# Interface substitutions in a minibinder against a DUF222 domain-containing protein

An isoleucine on a short strand distinguished this site, offering a binder both backbone hydrogen bonding and a hydrophobic side chain. It belonged to the target, a DUF222 domain-containing protein from an Actinomycetota bacterium.

Target sequence: MNARAEPHVWTASDLSRHRTAILAEAEQGAALVRSTAGQLLTFTAASRVTDLEHAPRIARMLGHAVTLLDKSPSASDVGELAFATGWDPTRRRRFVSDLRDVALHALALRDTAALDAFLEASTPRSSQGVIDPQRVSQILGAGSSRRRVRRSTVG

Starting 67-residue minibinder: RRRRRARLRFFRVLYMEGEQDGELIPLVVQIYRDRRTGRFVVRAYDDDGQPVSPAMMREVLEELLAR

The two are predicted to dock like this:
Amino acid sequence: MNARAEPHVWTASDLSRHRTAILAEAEQGAALVRSTAGQLLTFTAASRVTDLEHAPRIARMLGHAVTLLDKSPSASDVGELAFATGWDPTRRRRFVSDLRDVALHALALRDTAALDAFLEASTPRSSQGVIDPQRVSQILGAGSSRRRVRRSTVG
Amino acid sequence: RRRRRARLRFFRVLYMEGEQDGELIPLVVQIYRDRRTGRFVVRAYDDDGQPVSPAMMREVLEELLAR
């Protein structure tokens, strides 16, 4: 069985010579570019990346919702649903039932607006932090999901 | 008449460990984008689902701003 060449892939040097063609391809779908380190990169519209992330997020959330129904769920096991782990079992079951309906609807429509509104309405008021996106150095890091936070020096 | 969109848009969940009284406490850190201001909004919960203290929140924010 013969190996097949990859679909058309731009090189790093093509970014300077064929900029307009690469951008046009990215706007119409995706452009593939191989970095100087050899990694294959995808140029595409930011909105398309956001749209592609809806299904994985909803799938994780539905799995976390199943975990939320355990006898003693841990907040670290339910991710985005952490605020619900302290609720009594009856409240958690009702929440999961409502969440399932809204989440499946969002998945079918590829639009999370109603899901996000449901989650916002379900989240108790609490103190929260605010960060200017220009000051964030680590939030966008790929692959890192556990970080150590030092104890408050006030205590 | 107007449908209200949620003010916060989900961005990411991070898992951190906070140190309290010599113990590491699992933290769930949730990050949203505020649709009105464009800023990131951070919520953090301990393993029992309780919001972290204001002092712990400051430590979480400092970690997110590191470098």

All structures and effects on binding were computed rather than measured. Each trial introduced substitutions into the incumbent, the best binder so far, and was judged against it. The starting design was the first incumbent.

## The binder's sheet and adjoining loop

Trial 1 combined Gly18→Trp, at a first-strand position without steady target contact, with Asp47→Met in a loop. Binder Asp47 had hydrogen-bonded to target Ser74, Ser76 and the Ala75 backbone. Under these substitutions, predicted affinity went down, and the incumbent stayed. Met47 merely rested against target Ser76, while Trp18 reached target Val149 and Arg151. The added packing probably failed to repay the lost hydrogen bonds.

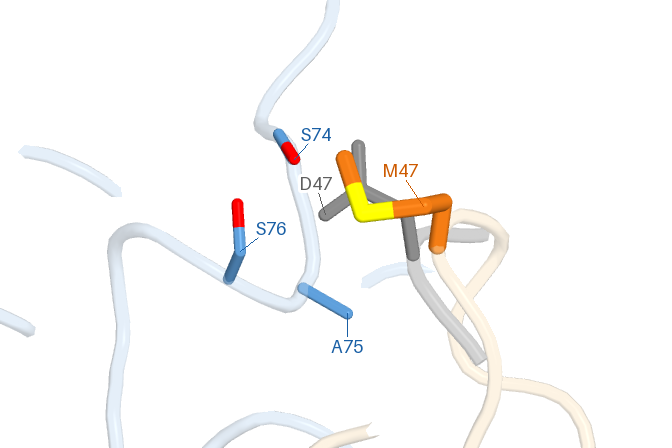
Asp47→Met beside target Ser74, Ala75 and Ser76, with the old side chain gray, the new one orange and target residues blue. Only one of the repeated predictions is pictured each time, with dashes for its possible hydrogen bonds; a bond that most other predictions lack is treated as absent in the text.

Trial 2 paired Arg39→Asn in the third strand with Ala55→Ser in the helix. Arg39 had lain against target Val130 and Pro133, whereas Ala55 had no lasting contact. Taken together, the substitutions appeared to disfavor modelled binding strongly and were discarded. No reliable complex emerged, leaving the cause uncertain, although asparagine may have covered this nonpolar patch poorly.

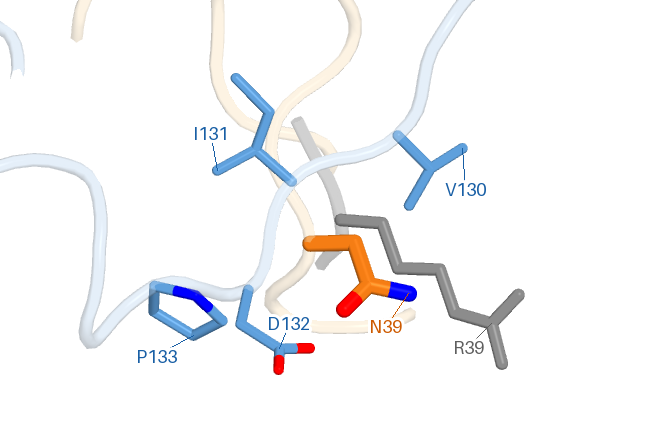
Arg39→Asn near target Val130, Ile131, Asp132 and Pro133.

Trial 3 made Leu14→Phe and Gln30→Phe in the first and second strands. Leu14 had grazed target Ser144 and Ser145, and Gln30 had hydrogen-bonded to the backbone of target Gly79 and Glu80. With both changes, the complex was predicted to form far less readily, and neither was kept. The binder could not be placed with confidence. Phenylalanine's inability to replace the amide's hydrogen bonds was one plausible cause.

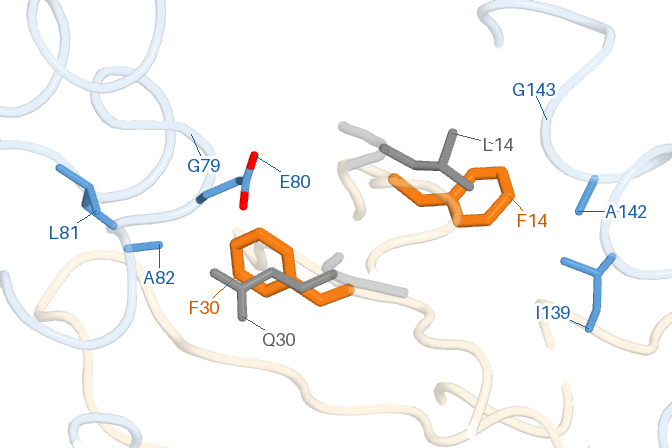
Gln30→Phe and Leu14→Phe with target Gly79 to Ala82, Ile139, Ala142 and Gly143.

Trial 4 introduced Phe40→Met and Glu59→Phe. In the third strand, Phe40 had paired its backbone with target Ile131 and packed against target Pro133, Val136 and Ile139; helical Glu59 had no steady partner. As far as predicted binding went, the pair was highly detrimental and was dropped. The binding geometry was unresolved, but losing the ring may have left that hydrophobic surface poorly filled.

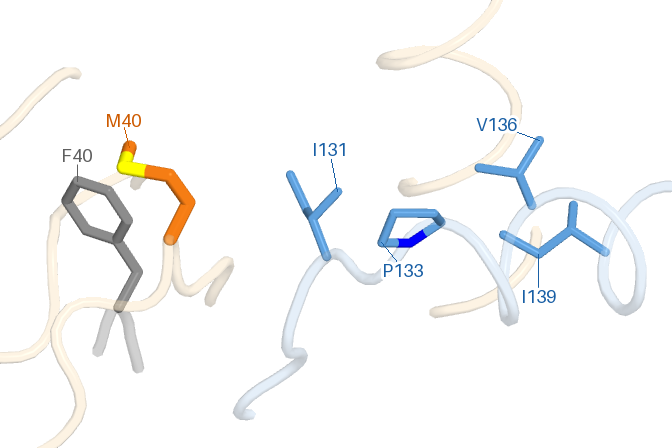
Phe40→Met among target Ile131, Pro133, Val136 and Ile139.

Trial 5 altered the first strand with Arg12→Tyr and Tyr15→His. Arg12 had hydrogen-bonded to the backbone of target Ile139, and Tyr15 had leaned on target Ser76 and Arg146. Under these substitutions, computed affinity fell sharply, and the incumbent stood. Without a trustworthy model of the complex, contacts could not explain the loss.

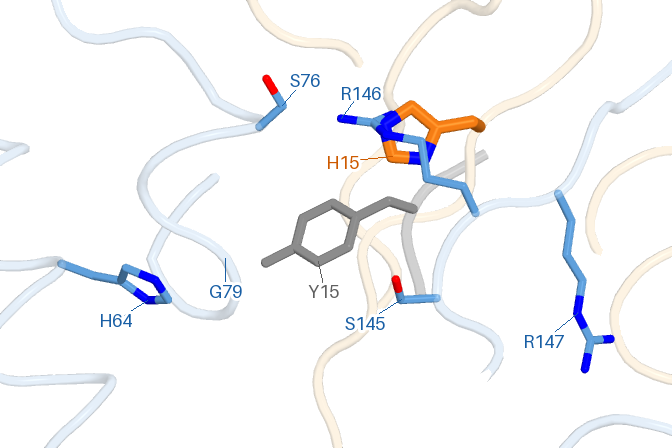
Tyr15→His, laid onto the earlier design's pose, near target His64, Ser76, Gly79 and Arg146.

## The target's strand and its surroundings

Trial 6 combined Leu24→Ile, at a second-strand position lacking stable contact, with Leu61→Tyr in the helix. Leu61 had packed against target Gly129 and Ile131. Taken as a pair, they appeared to disfavor predicted binding greatly and were not retained. Ile24 remained unengaged. Tyr61 left target Gly129, touched target Val130 and Ile131, and hydrogen-bonded to the Val130 backbone. Its larger ring may have fitted poorly beside the paired strands.

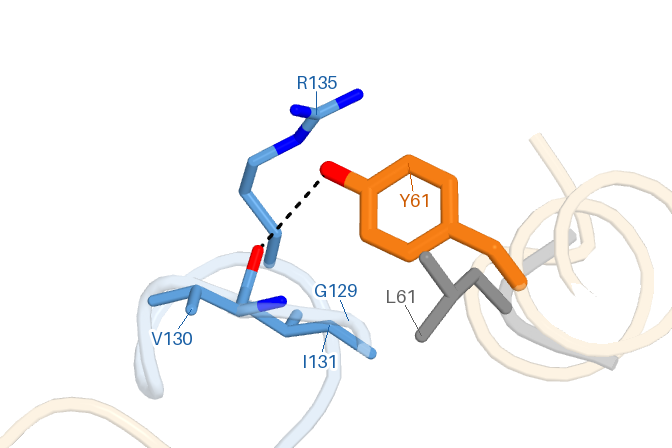
Leu61→Tyr beside target Gly129, Val130, Ile131 and Arg135.

Trial 7 joined Leu24→Glu, at the same unengaged position, to Phe40→Met, replacing the ring that had met target Pro133, Val136 and Ile139. The altered binder was expected to form its complex much less readily and was set aside. No dependable arrangement was found. The recurrence of Met40 cast suspicion on it, although a new charge in the sheet could also have contributed.

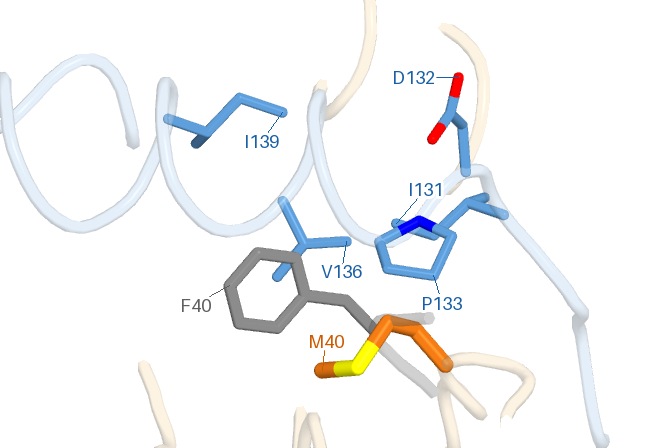
Phe40→Met with target Ile131, Asp132, Pro133, Val136 and Ile139.

Trial 8 made Tyr15→His and Gly38→Ile. Tyr15 had contacted target Ser76 and Arg146, while third-strand Gly38 had only brushed target Pro133. For modelled binding, the pair was roughly neutral, and the incumbent remained. His15 kept Ser76 but lost Arg146, and Ile38 settled against Pro133. Histidine thus seemed tolerable, which pointed toward Arg12→Tyr in trial 5, unless Ile38 had compensated here.

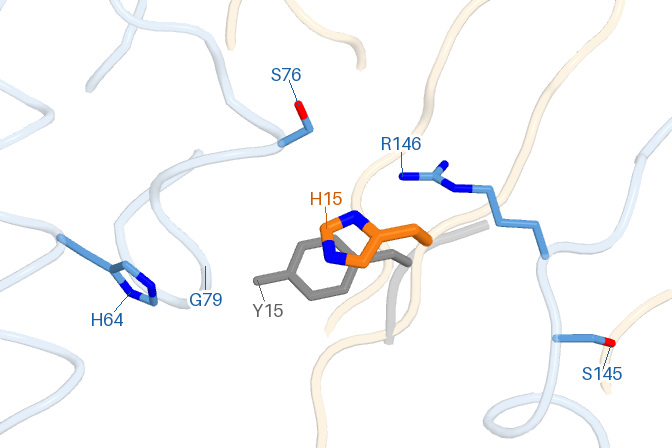
Tyr15→His near target His64, Ser76, Gly79, Ser145 and Arg146.

Trial 9 paired Arg39→Phe with Leu61→Tyr. Arg39 had touched target Val130 and Pro133, and Leu61 target Gly129 and Ile131. Under these substitutions, predicted affinity dropped steeply, and both were rejected. Phe39 spread across target Val130 to Pro133. Tyr61 again traded Gly129 packing for a hydrogen bond to the Val130 backbone, and binder Leu65 lost target Ile131. Tyr61, shared with trial 6, was the likelier liability.

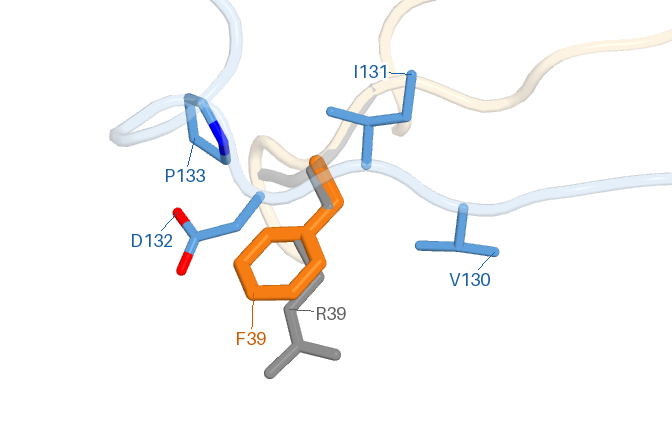
Arg39→Phe alongside target Val130, Ile131, Asp132 and Pro133.

Trial 10 introduced Phe40→Ile, facing target Pro133, Val136 and Ile139, and Ala55→Gly, at a position without steady contact. Together they appeared to disfavor computed binding severely, leaving the incumbent in place. The model gave no credible placement. Isoleucine's branch near the backbone may have suited the site poorly, or glycine may have loosened the binder's helix.

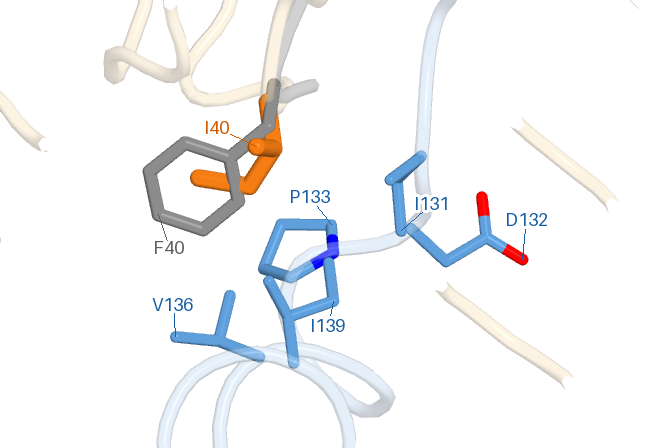
Phe40→Ile among target Ile131, Asp132, Pro133, Val136 and Ile139.

## The target's helices and neighboring loops

Trial 11 combined Phe11→Tyr in the first strand with Glu63→Leu in the helix. Phe11 had packed against target Ile139 and Leu140, and Glu63 against target Val149. The complex was predicted to form about as readily as before, and neither change was adopted. Tyr11 only skimmed Ile139, whereas Leu63 contacted target Val149 and Arg150. The loss and gain may have cancelled, or both may have mattered little.

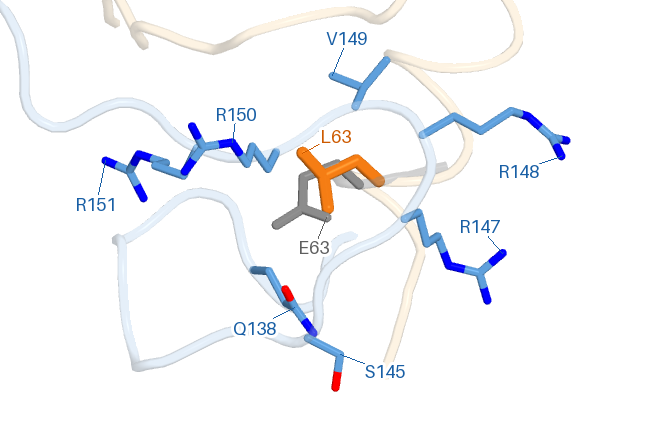
Glu63→Leu near target Gln138, Ser145 and Arg147 to Arg151.

Trial 12 made Arg9→Met and Val28→Ala. First-strand Arg9 had lightly touched target Thr50, while second-strand Val28 had nestled against target Ala75, Ser76, Gly79 and Ala82. As far as predicted binding went, the pair was detrimental and was discarded. Met9 had no steady contact, and Ala28 scarcely reached Ala75 and Ala82. Binder Asp47 also lost its hydrogen bonds to the target backbone. Despite new polar contacts elsewhere, alanine was probably too small for this surface.

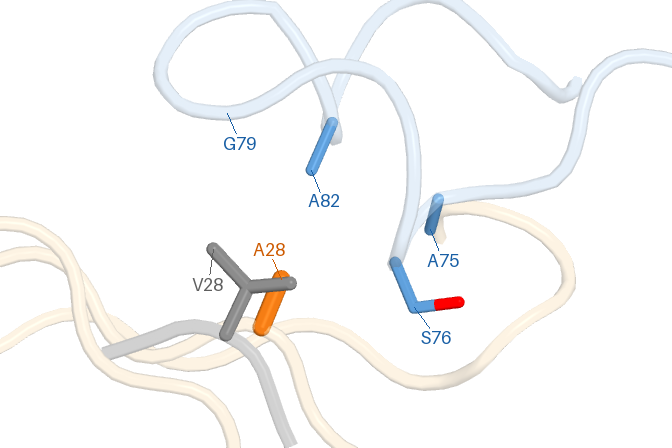
Val28→Ala facing target Ala75, Ser76, Gly79 and Ala82.

Trial 13 paired Phe10→Trp with Phe40→Met. First-strand Phe10 had rested on target Arg57 and Glu80, and Phe40 on target Pro133, Val136 and Ile139. Under these substitutions, modelled affinity declined, and the incumbent held. Trp10 kept the same partners. Met40 preserved the backbone pairing with target Ile131 and packed against it, but lost the ring's former contacts, supporting the inference that methionine filled this site inadequately.

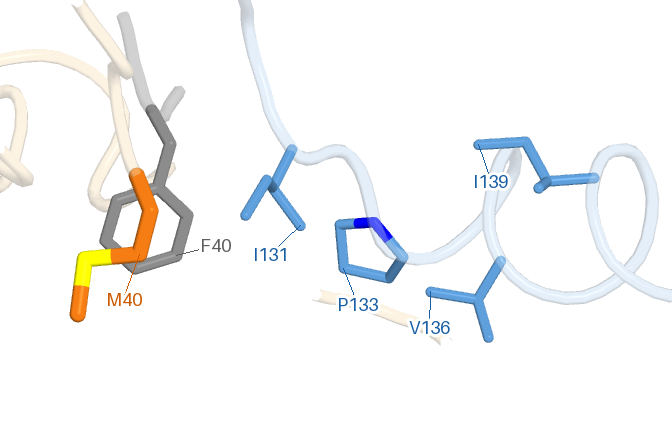
Phe40→Met beside target Ile131, Pro133, Val136 and Ile139.

Trial 14 introduced Arg39→Leu and Asp47→Glu. Arg39 had contacted target Val130 and Pro133, and Asp47 had hydrogen-bonded to target Ser74, Ala75 and Ser76. Taken together, the substitutions appeared to favor predicted binding, and this variant became the incumbent. Leu39 lay against target Val130 and Asp132, while binder Arg33 picked up target Pro133. Unlike Met47, Glu47 retained hydrogen bonds to both serines and the Ala75 backbone. A longer reach for the carboxylate, a compact nonpolar neighbor for Val130, or both may have helped.

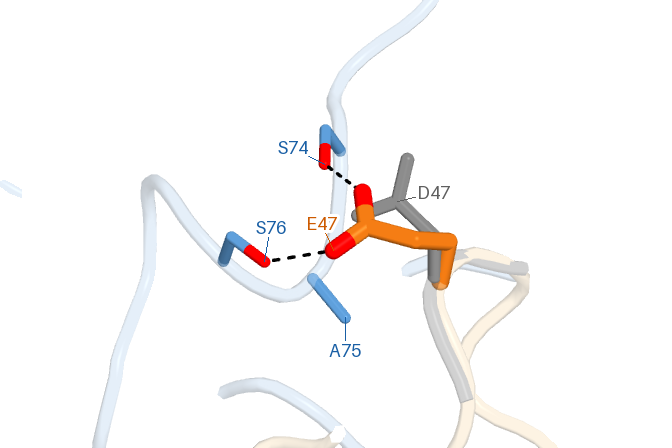
Asp47→Glu beside target Ser74, Ala75 and Ser76.

Trial 15 added Val13→Ile and Ile31→Glu to the new incumbent. First-strand Val13 had sat against target Gly79, and second-strand Ile31 had no steady target contact in this design. The complex was predicted to form far less readily, so neither was kept. No convincing bound structure emerged. Glutamate may have destabilized the binder's sheet, or isoleucine may have crowded Gly79.

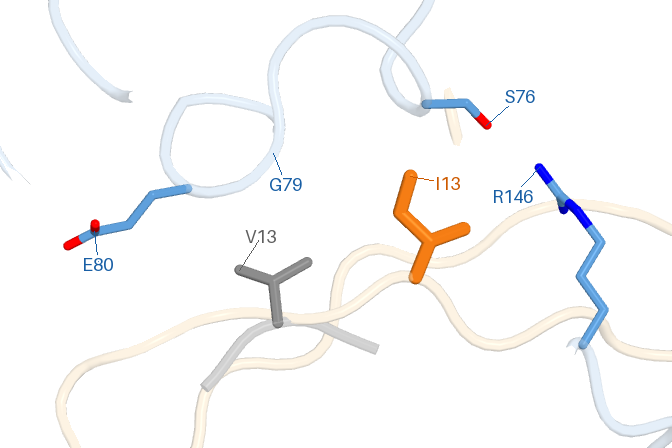
Val13→Ile, laid onto the earlier design's pose, near target Ser76, Gly79, Glu80 and Arg146.

## Contacts along the target's backbone

Trial 16 combined Val42→Ser with Arg67→His. Third-strand Val42 had both paired with and packed against target Gly129, while terminal Arg67 had grazed target Gln138. For computed binding, the pair was strongly detrimental and was dropped. Ser42 kept the backbone pairing but lost the packing, His67 had no lasting contact, and binder Arg43 lost its hydrogen bond to target Gln128. The pairing probably needed support from a nonpolar, strand-favoring side chain.

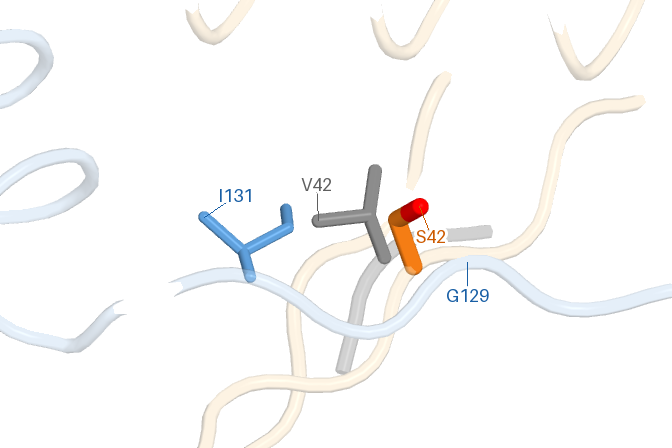
Val42→Ser next to target Gly129 and Ile131.

Trial 17 made Gln30→Asn and Glu59→Arg. Gln30 had hydrogen-bonded to the backbone of target Gly79 and Glu80 and leaned on the latter; in this incumbent, Glu59 had touched target Arg150 and Arg151. Under these substitutions, predicted affinity went up, and both were carried into a new incumbent. Asn30 kept only the bond to the Glu80 backbone, and Arg59 had no steady partner. These contacts did not explain the gain.

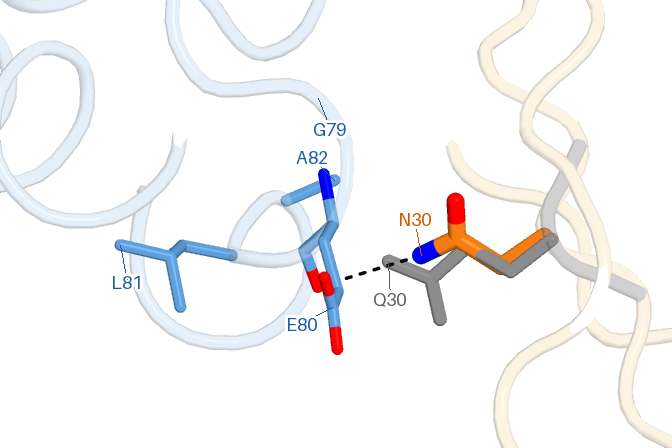
Gln30→Asn beside target Gly79, Glu80, Leu81 and Ala82.

Trial 18 paired Phe40→Leu with Glu63→Ala. In this incumbent, Phe40 had packed against target Ile131, Pro133 and Val136, and Glu63 against target Val149. Taken together, the changes appeared about neutral for modelled binding, and the incumbent stayed. Leu40 retained the backbone pairing and contact with Ile131 and Pro133 but lost Val136; Ala63 made only glancing contacts. Leucine, branched at the same carbon as phenylalanine, may have mimicked it better than methionine or isoleucine, though those were tested in the starting design.

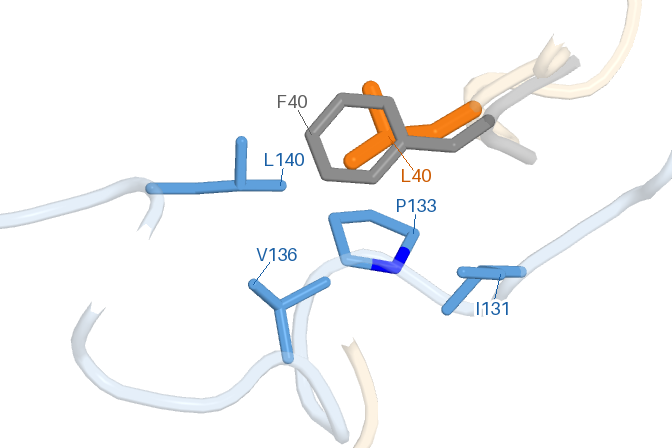
Phe40→Leu among target Ile131, Pro133, Val136 and Leu140.

Trial 19 combined Glu17→Arg with Phe40→Leu. First-strand Glu17 had skirted target Arg147 to Arg150, and Phe40 had the same partners as before. The complex was expected to form about as readily, and the incumbent was retained. Arg17 brushed target Arg150 and Val154, while Leu40 again held target Ile131 and Pro133, suggesting that this packing sufficed.

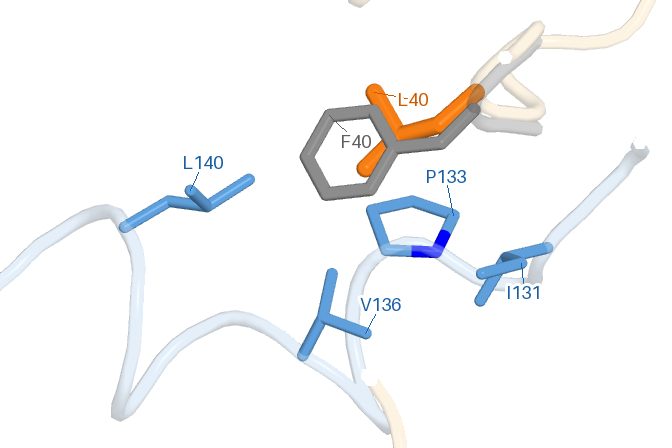
Phe40→Leu with target Ile131, Pro133, Val136 and Leu140.

## The whole interface

The best design came from trial 17 and carried Gln30→Asn, Arg39→Leu, Asp47→Glu and Glu59→Arg. Its interface was modelled with confidence, and its predicted binding was far better than that of the start.

Final sequence: RRRRRARLRFFRVLYMEGEQDGELIPLVVNIYRDRRTGLFVVRAYDEDGQPVSPAMMRRVLEELLAR

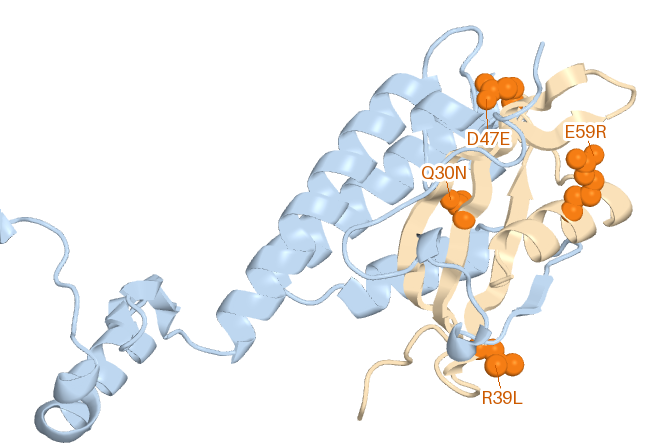
The final complex, with the target pale blue, the binder pale orange and side chains differing from the start as orange spheres.

The predictions favored a binder strand paired with target Gly129 and Ile131 and supported by nonpolar side chains: leucine at binder position 39, phenylalanine or leucine at 40, valine at 42 and leucine at 61. Along target Ser74 to Ala82, they favored a carboxylate at binder position 47 for the serines, valine at 28 for close packing, and an amide at 30 for the backbone. Binder positions 17 and 63 appeared permissive.

Because substitutions came in pairs, individual preferences remained inferences. With that reservation, the predictions argued against binders with methionine or isoleucine at 40, tyrosine at 61, serine at 42, alanine at 28, or hydrophobic replacements for the hydrogen-bonding side chains at 30 and 47.